The binder covered a surface of a bacterial DUF5615 family PIN-like protein where a helix and several strands present a hydrophobic patch, bordered by basic side chains. All structures and binding effects described here were inferred by computation, not observed.

Target sequence: MNFLADESCDFEVVRILRVAGHDVTSIAEVSPRLPDRSVIELAVRRKMILLTEDKDFGQLVYAGASPSGTVILLRFPANARAALPAAVTDLITQKGSELSGCFAVVQPGRVRITRMPGSSGRD

Starting minibinder, 63 residues: SYTEEEMEELMEEFDKEFDLLMKLADKAKSPKLQKEIISFAFSRYNYYLDMEEEFYEEQRKNQ

Structure prediction before any mutation:
């Protein structure tokens, strides 16, 4: 699978996904301080799954120019951070094929997946 | 203030609300209306996520 981790994403998530054999592009590594709009455009253009800890990305993606795409929002407080990498790999292993076009929220002991409406307009 | 059990029930209600708003957005007659419904849904959902985070932060500080 092909992932784009924005600058907010814990790098241990990037590392463990790469160990599992996924392609992960990290904004922190390749283009620090890239504006959010540019991160989103890259993810949509290259059909990457966006990994972020910034709750604003869901609205930016789905209420913005392109309402299609896959966003995984990671909501792990400091006291549960040790569980974050495993929670991501478990999600991908168990539900990865179902994530396309979905907004997923991952929290300690809780995963929420919502299929987002297409905005193809009238066809 | 909420108990942990009450917070969990409340978060389930918020999840249902988000799902219902996405179903309404899917039925929107125009791209503009669809975007407005999605934006509204995210504004409410993000507010509830922040409320949940504050609840658990307060629990830790009080224990």
């Amino acid at each position: 699978m092909n992932f784009l981790a924005d600058e907010s994403c814990d790098f241990e998530v990037v590392r463990i996904l790469r160990v599992a054999g996924h392609d992960v592009t990290s904004i922190a590594e390749v283009s620090p301080r890239l504006p959010d709009r540019s991160v989103i455009e890259l993810a949509v253009r290259r059909k990457m799954i966006l990994l972020t800890e910034d709750k604003d990305f869901g609205q930016l993606v789905y209420a913005g120019a392109s309402p299609s795409g896959t966003v995984i929002l990671l909501r792990f407080p400091a006291n549960a951070r040790a569980a974050l990498p495993a929670a991501v790999t478990d999600l991908i292993t168990q539900k990865g094929s179902e994530l396309s076009g979905c907004f997923a929220v991952v929290q300690p002991g809780r995963v929420r997946i919502t299929r987002m409406p297409g905005s193809s307009g009238r066809d | 203030s909420y108990t942990e059990e009450e917070m969990e029930e409340l978060m389930e209600e918020f999840d249902k609300e988000f799902d219902l708003l996405m179903k309404l957005a899917d039925k929107a007659k125009s791209p503009k209306l669809q975007k407005e419904i999605i934006s509204f849904a995210f504004s409410r959902y993000n507010y509830y996520l922040d409320m949940e985070e504050e609840f658990y932060e307060e629990q830790r500080k009080n224990q």

Two binder helices made the contacts, with Phe18 on the first and Phe42 on the second both resting against target Phe103 and Met116. Each round mutated the reference, meaning the best design so far.

## Round 1

Phe18Glu + Asn46Arg + Glu52Asp was expected to be a far weaker binder than the start. No reliable complex emerged. Placing a carboxylate where Phe18 had met target Phe103, Thr114 and Met116 was a plausible cause, though the other mutations may have contributed.

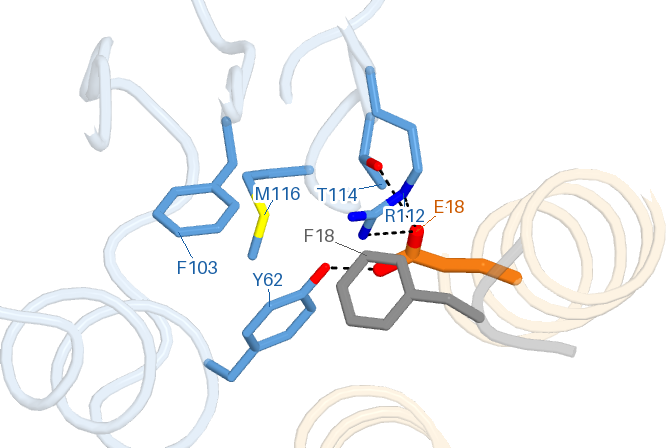
Phe18Glu near target Phe103, Thr114 and Met116, with the old side chain gray, the new one orange and target residues blue. In every panel, a dashed line is a polar contact in that particular model; the discussion ignores those that don't recur across predictions.

## Round 2

Phe18Trp + Ile38Trp + Ser39Lys gave what was expected to be a weaker binder. Trp18 hydrogen-bonded to target Thr114 but left Phe103 and Met116, Trp38 exchanged target Ala63 for Met116, and Lys39 lost serine's hydrogen bond to target Gln59. Two first-helix hydrogen bonds also disappeared, suggesting that the extra bulk fitted poorly.

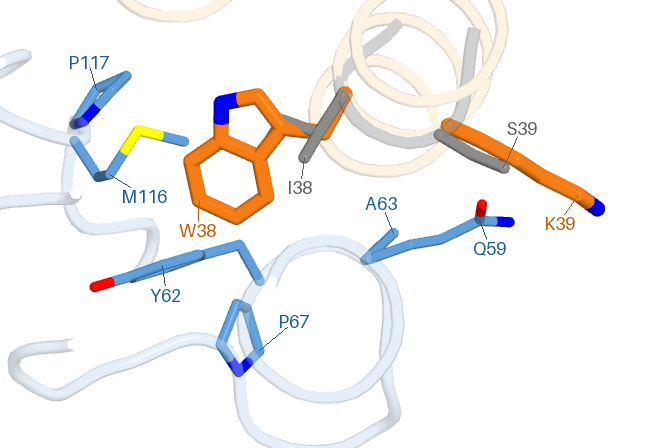
Ile38Trp and Ser39Lys beside target Gln59, Tyr62, Ala63, Met116 and Pro117.

## Round 3

Ser39Val + Glu53Leu left predicted binding about the same and was not kept. Val39 lay against target Gln59 without hydrogen bonding, and Leu53 traded a salt bridge with target Arg75 for contact with Pro77. Neither polar interaction seemed indispensable.

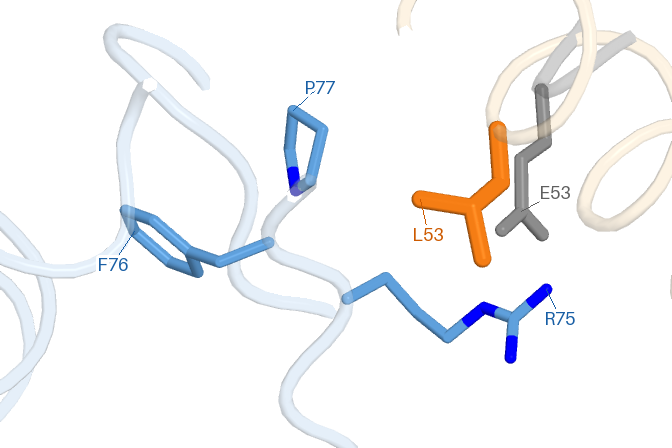
Glu53Leu near target Arg75, Phe76 and Pro77.

## Round 4

With Glu12Asp + Asp15Ser + Ser43Thr, the design was expected to be a stronger binder and became the reference. Glu12 had only grazed target Arg110, whereas Asp12 formed a salt bridge with Arg112. Ser15 gave up bridges to both arginines, and Thr43 remained marginal. Elsewhere, binder Asp19 lost its bridge, while Lys35 gained a hydrogen bond to the target Gly64 backbone. Given those losses, the contacts did not readily explain the gain.

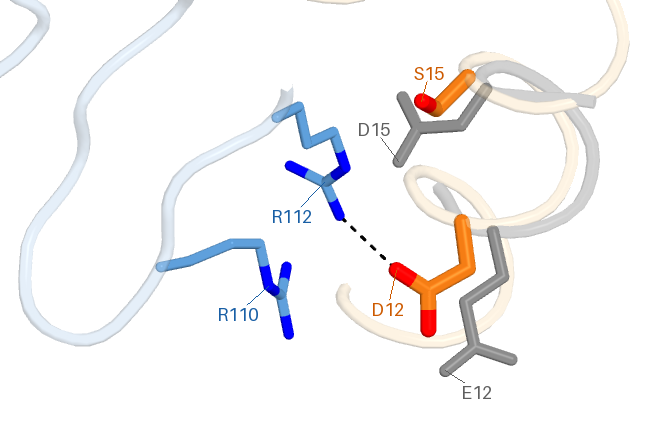
Asp15Ser and Glu12Asp beside target Arg110 and Arg112.

## Round 5

No real change in binding was expected from Glu8Gln + Gln34Lys, so the reference stood. Gln8 replaced a salt bridge to target Arg110 with hydrogen bonds to Arg110 and Arg112, perhaps an even trade. Lys34 lost glutamine's contact with target Pro117.

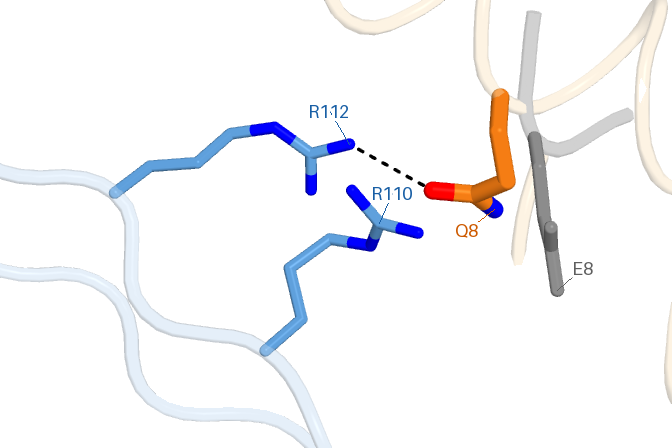
Glu8Gln beside target Arg110 and Arg112.

## Round 6

Asp26Asn + Asp50Glu was expected to bind about as well as the reference and was set aside. Asn26 eased away from target Pro117, while Glu50, longer but still acidic, preserved the salt bridge to target Lys55.

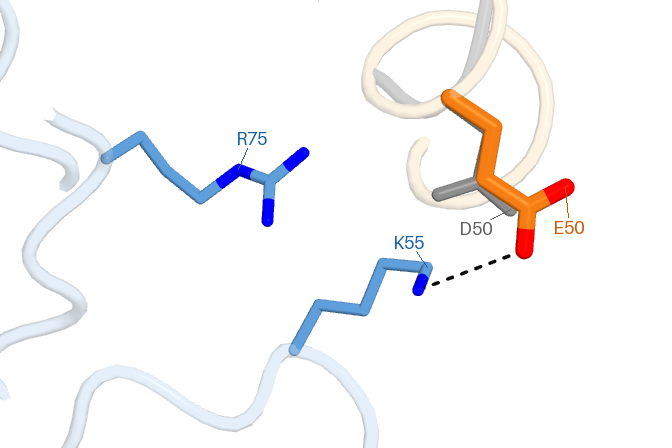
Asp50Glu near target Lys55 and Arg75.

## Round 7

Asp26Tyr + Lys35Leu + Phe42Ser was expected to make a much weaker binder. Phe42 had nestled among target Gly58, Gln59, Tyr62, Phe103 and Met116. Neither Ser42 nor Leu35 held a lasting contact, and the binder shifted, although Tyr26 still reached target Pro117. Vacating the ring's site probably cost most.

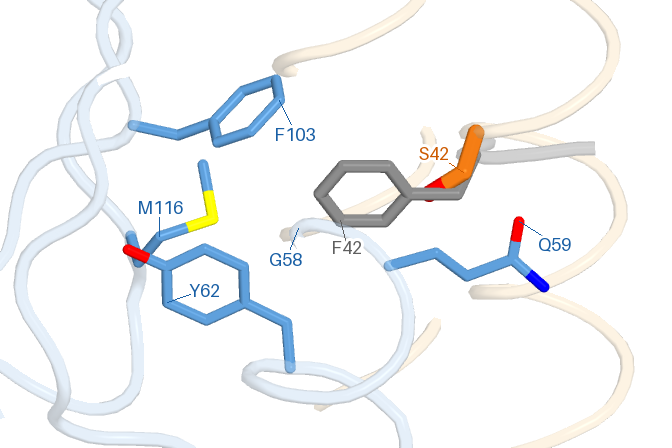
Phe42Ser among target Gly58, Gln59, Tyr62, Phe103 and Met116.

## Round 8

From Phe42Lys + Leu49Pro + Glu53Asp, a far weaker binder was expected. It could not be placed on the target with confidence. Lysine brought charge to a hydrophobic site, and proline, lacking an amide hydrogen, could have disrupted the second helix. Either might have sufficed.

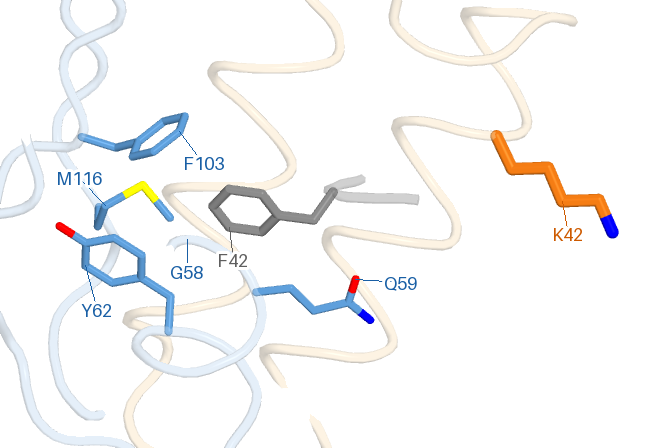
Phe42Lys, overlaid on the earlier design's pose, among target Gly58, Gln59, Tyr62, Phe103 and Met116.

## Round 9

Glu52Gln + Tyr56His was expected to be a stronger binder, and both mutations were carried forward. Gln52 retained the hydrogen bond to target Gln107, while position 56 had no persistent contact before or after. Distant binder Glu8 gained a salt bridge to target Arg112, but nothing local explained the improvement.

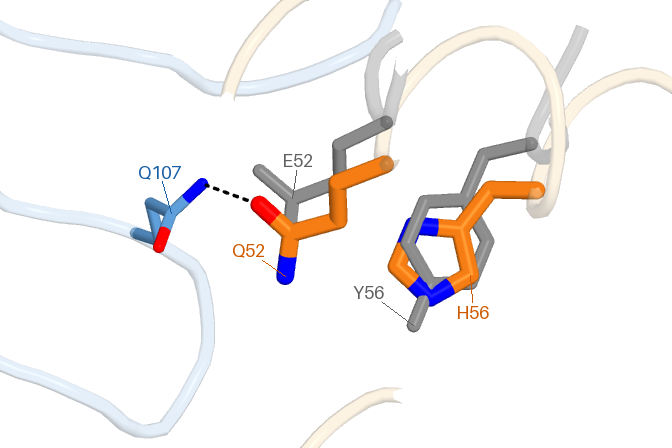
Glu52Gln and Tyr56His with target Gln107.

## Round 10

After Glu8Ser + Glu53Arg, the design was expected to be a weaker binder. Ser8 surrendered salt bridges to target Arg110 and Arg112, and Arg53 put positive charge beside target Arg75, formerly glutamate's partner. Since leucine had been tolerated at 53, repulsion seemed a likelier problem there than the missing bridge.

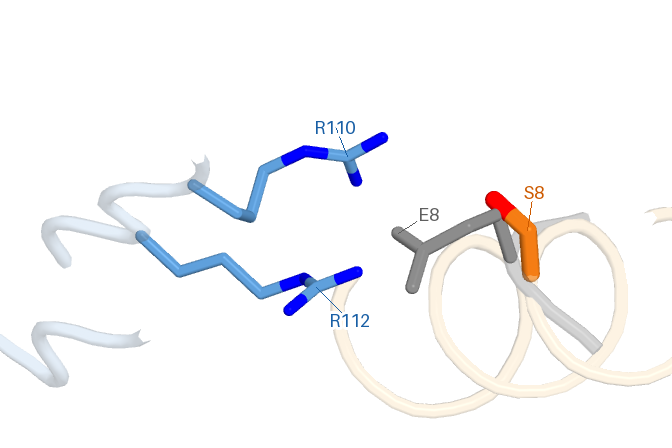
Glu8Ser near target Arg110 and Arg112.

## Round 11

Leu49Met + Arg60Lys made little difference to expected binding and was not adopted. Where leucine had only brushed the target, Met49 lay against Lys55, Leu73 and Arg75, while binder position 60 stayed peripheral. The added contacts brought no evident benefit.

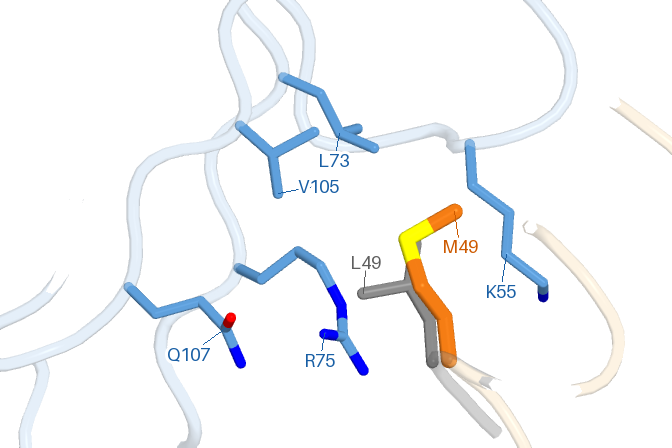
Leu49Met among target Lys55, Leu73, Arg75, Val105 and Gln107.

## Round 12

Asp26Thr + Lys35Met + Phe42Glu was expected to be a weaker binder. In a shifted pose, Glu42 hydrogen-bonded to the backbone of target Phe57 and Gly58 but sat near the like-charged Asp56, apparently a poor substitute for aromatic packing. Thr26 and Met35 lost hydrogen bonds to the backbone of target Gly118 and Gly64, respectively.

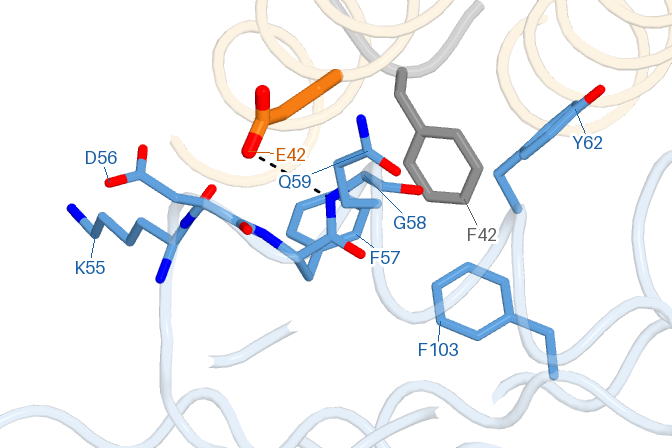
Phe42Glu near target Asp56, Phe57, Gly58, Tyr62 and Phe103.

## Round 13

The Glu8Lys + Ile38Ala + Leu49Gln variant was expected to be a far weaker binder. With no trustworthy pose, the reasons were conjectural: Lys8 could have repelled target Arg110 and Arg112, and alanine was probably too small to replace Ile38 against target Tyr62, Ala63 and Pro117.

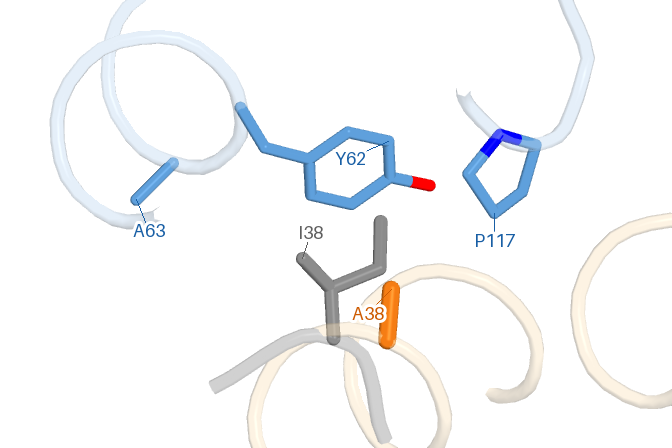
Ile38Ala beside target Tyr62, Ala63 and Pro117.

## Round 14

With Met11Gln + Phe18Met, a much weaker binder was expected. Gln11 added hydrogen bonds to target Gln107 and Arg110, while binder Glu8 lost its bridge to Arg112. Met18 still touched target Phe103 and Thr114 but no longer Met116. A flexible chain may have filled this site less well than a ring, though neither mutation was tested alone.

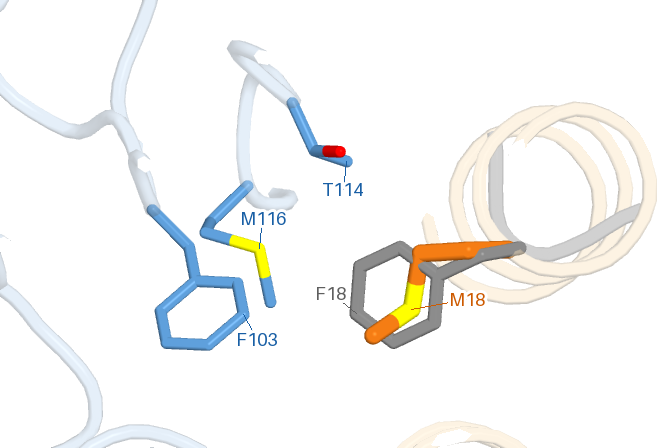
Phe18Met against target Phe103, Thr114 and Met116.

## Round 15

Glu8Asp + Asp50Asn was expected to yield a stronger binder, which became the reference. Asp8 kept the salt bridge to target Arg112 but not Arg110, and Asn50 gave up the bridge to target Lys55. These losses left the gain unexplained.

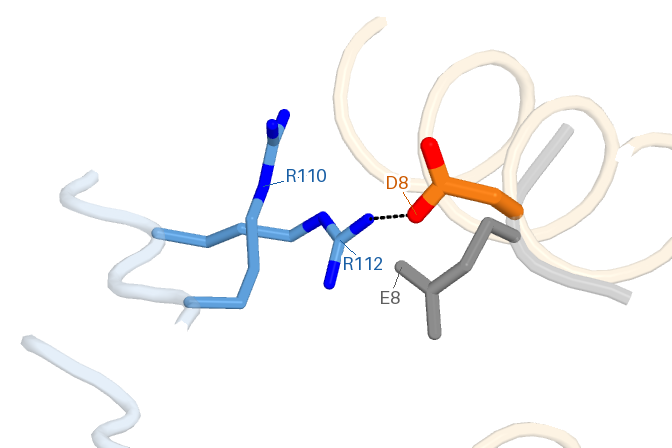
Glu8Asp beside target Arg110 and Arg112.

## Round 16

Met11Asn + Lys16Asp produced what was expected to be a weaker binder. Both positions had made little or no contact. Now Asn11 hydrogen-bonded to target Gln107 and Arg110, and Asp16 paired with target Arg112. That arginine also gained binder Asp19 but lost Asp8 and Asp12, suggesting that the acids competed for one partner. Binder Tyr45 also came away from target Phe103.

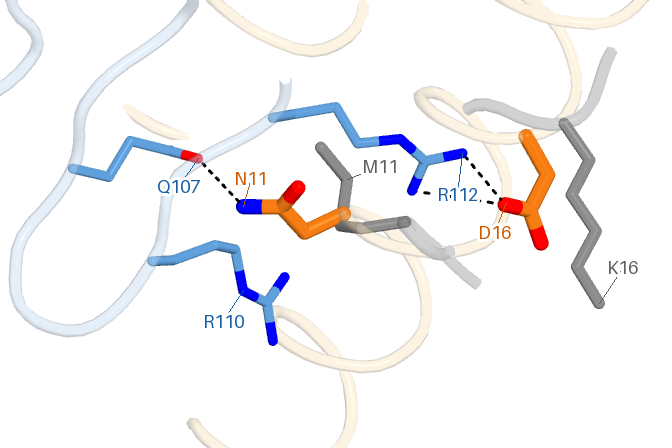
Met11Asn and Lys16Asp near target Gln107, Arg110 and Arg112.

## What the target wants

The best design came from round 15 and carried Glu8Asp + Glu12Asp + Asp15Ser + Ser43Thr + Asp50Asn + Glu52Gln + Tyr56His. It was expected to be a far stronger binder than the start, and its interface was modelled with confidence.

Final sequence: SYTEEEMDELMDEFSKEFDLLMKLADKAKSPKLQKEIISFAFTRYNYYLNMQEEFHEEQRKNQ

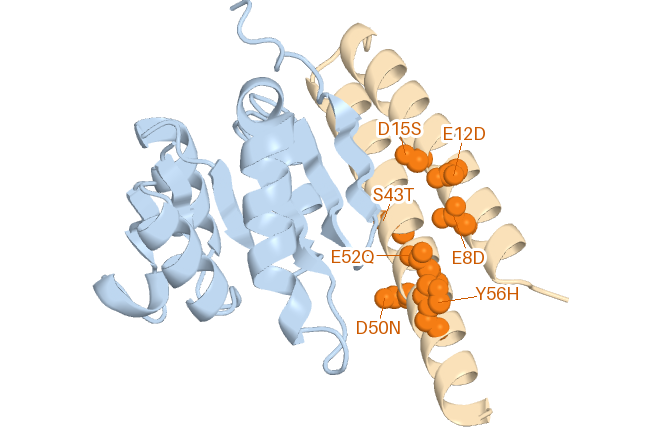
The final complex, with the target pale blue, the binder pale orange and side chains that differ from the start as orange spheres.

The predictions favored an intact hydrophobic core: binder Phe18 and Phe42 against target Phe103 and Met116, and Ile38 against target Tyr62, Ala63 and Pro117. Every variant altering one of those three fared worse, although each carried other mutations too. Binder Met22 and Tyr45, never mutated, extended this packing.

Around the core, they favored short acids at binder positions 8 and 12, facing target Arg110 and Arg112, and neutral polar residues at 15, 50 and 52, all adopted in combinations. They disfavored charged or resized core residues, proline within the second helix and positive charge facing the target's arginines. Extra salt bridges or hydrogen bonds at the rim were no reliable guide to stronger predicted binding.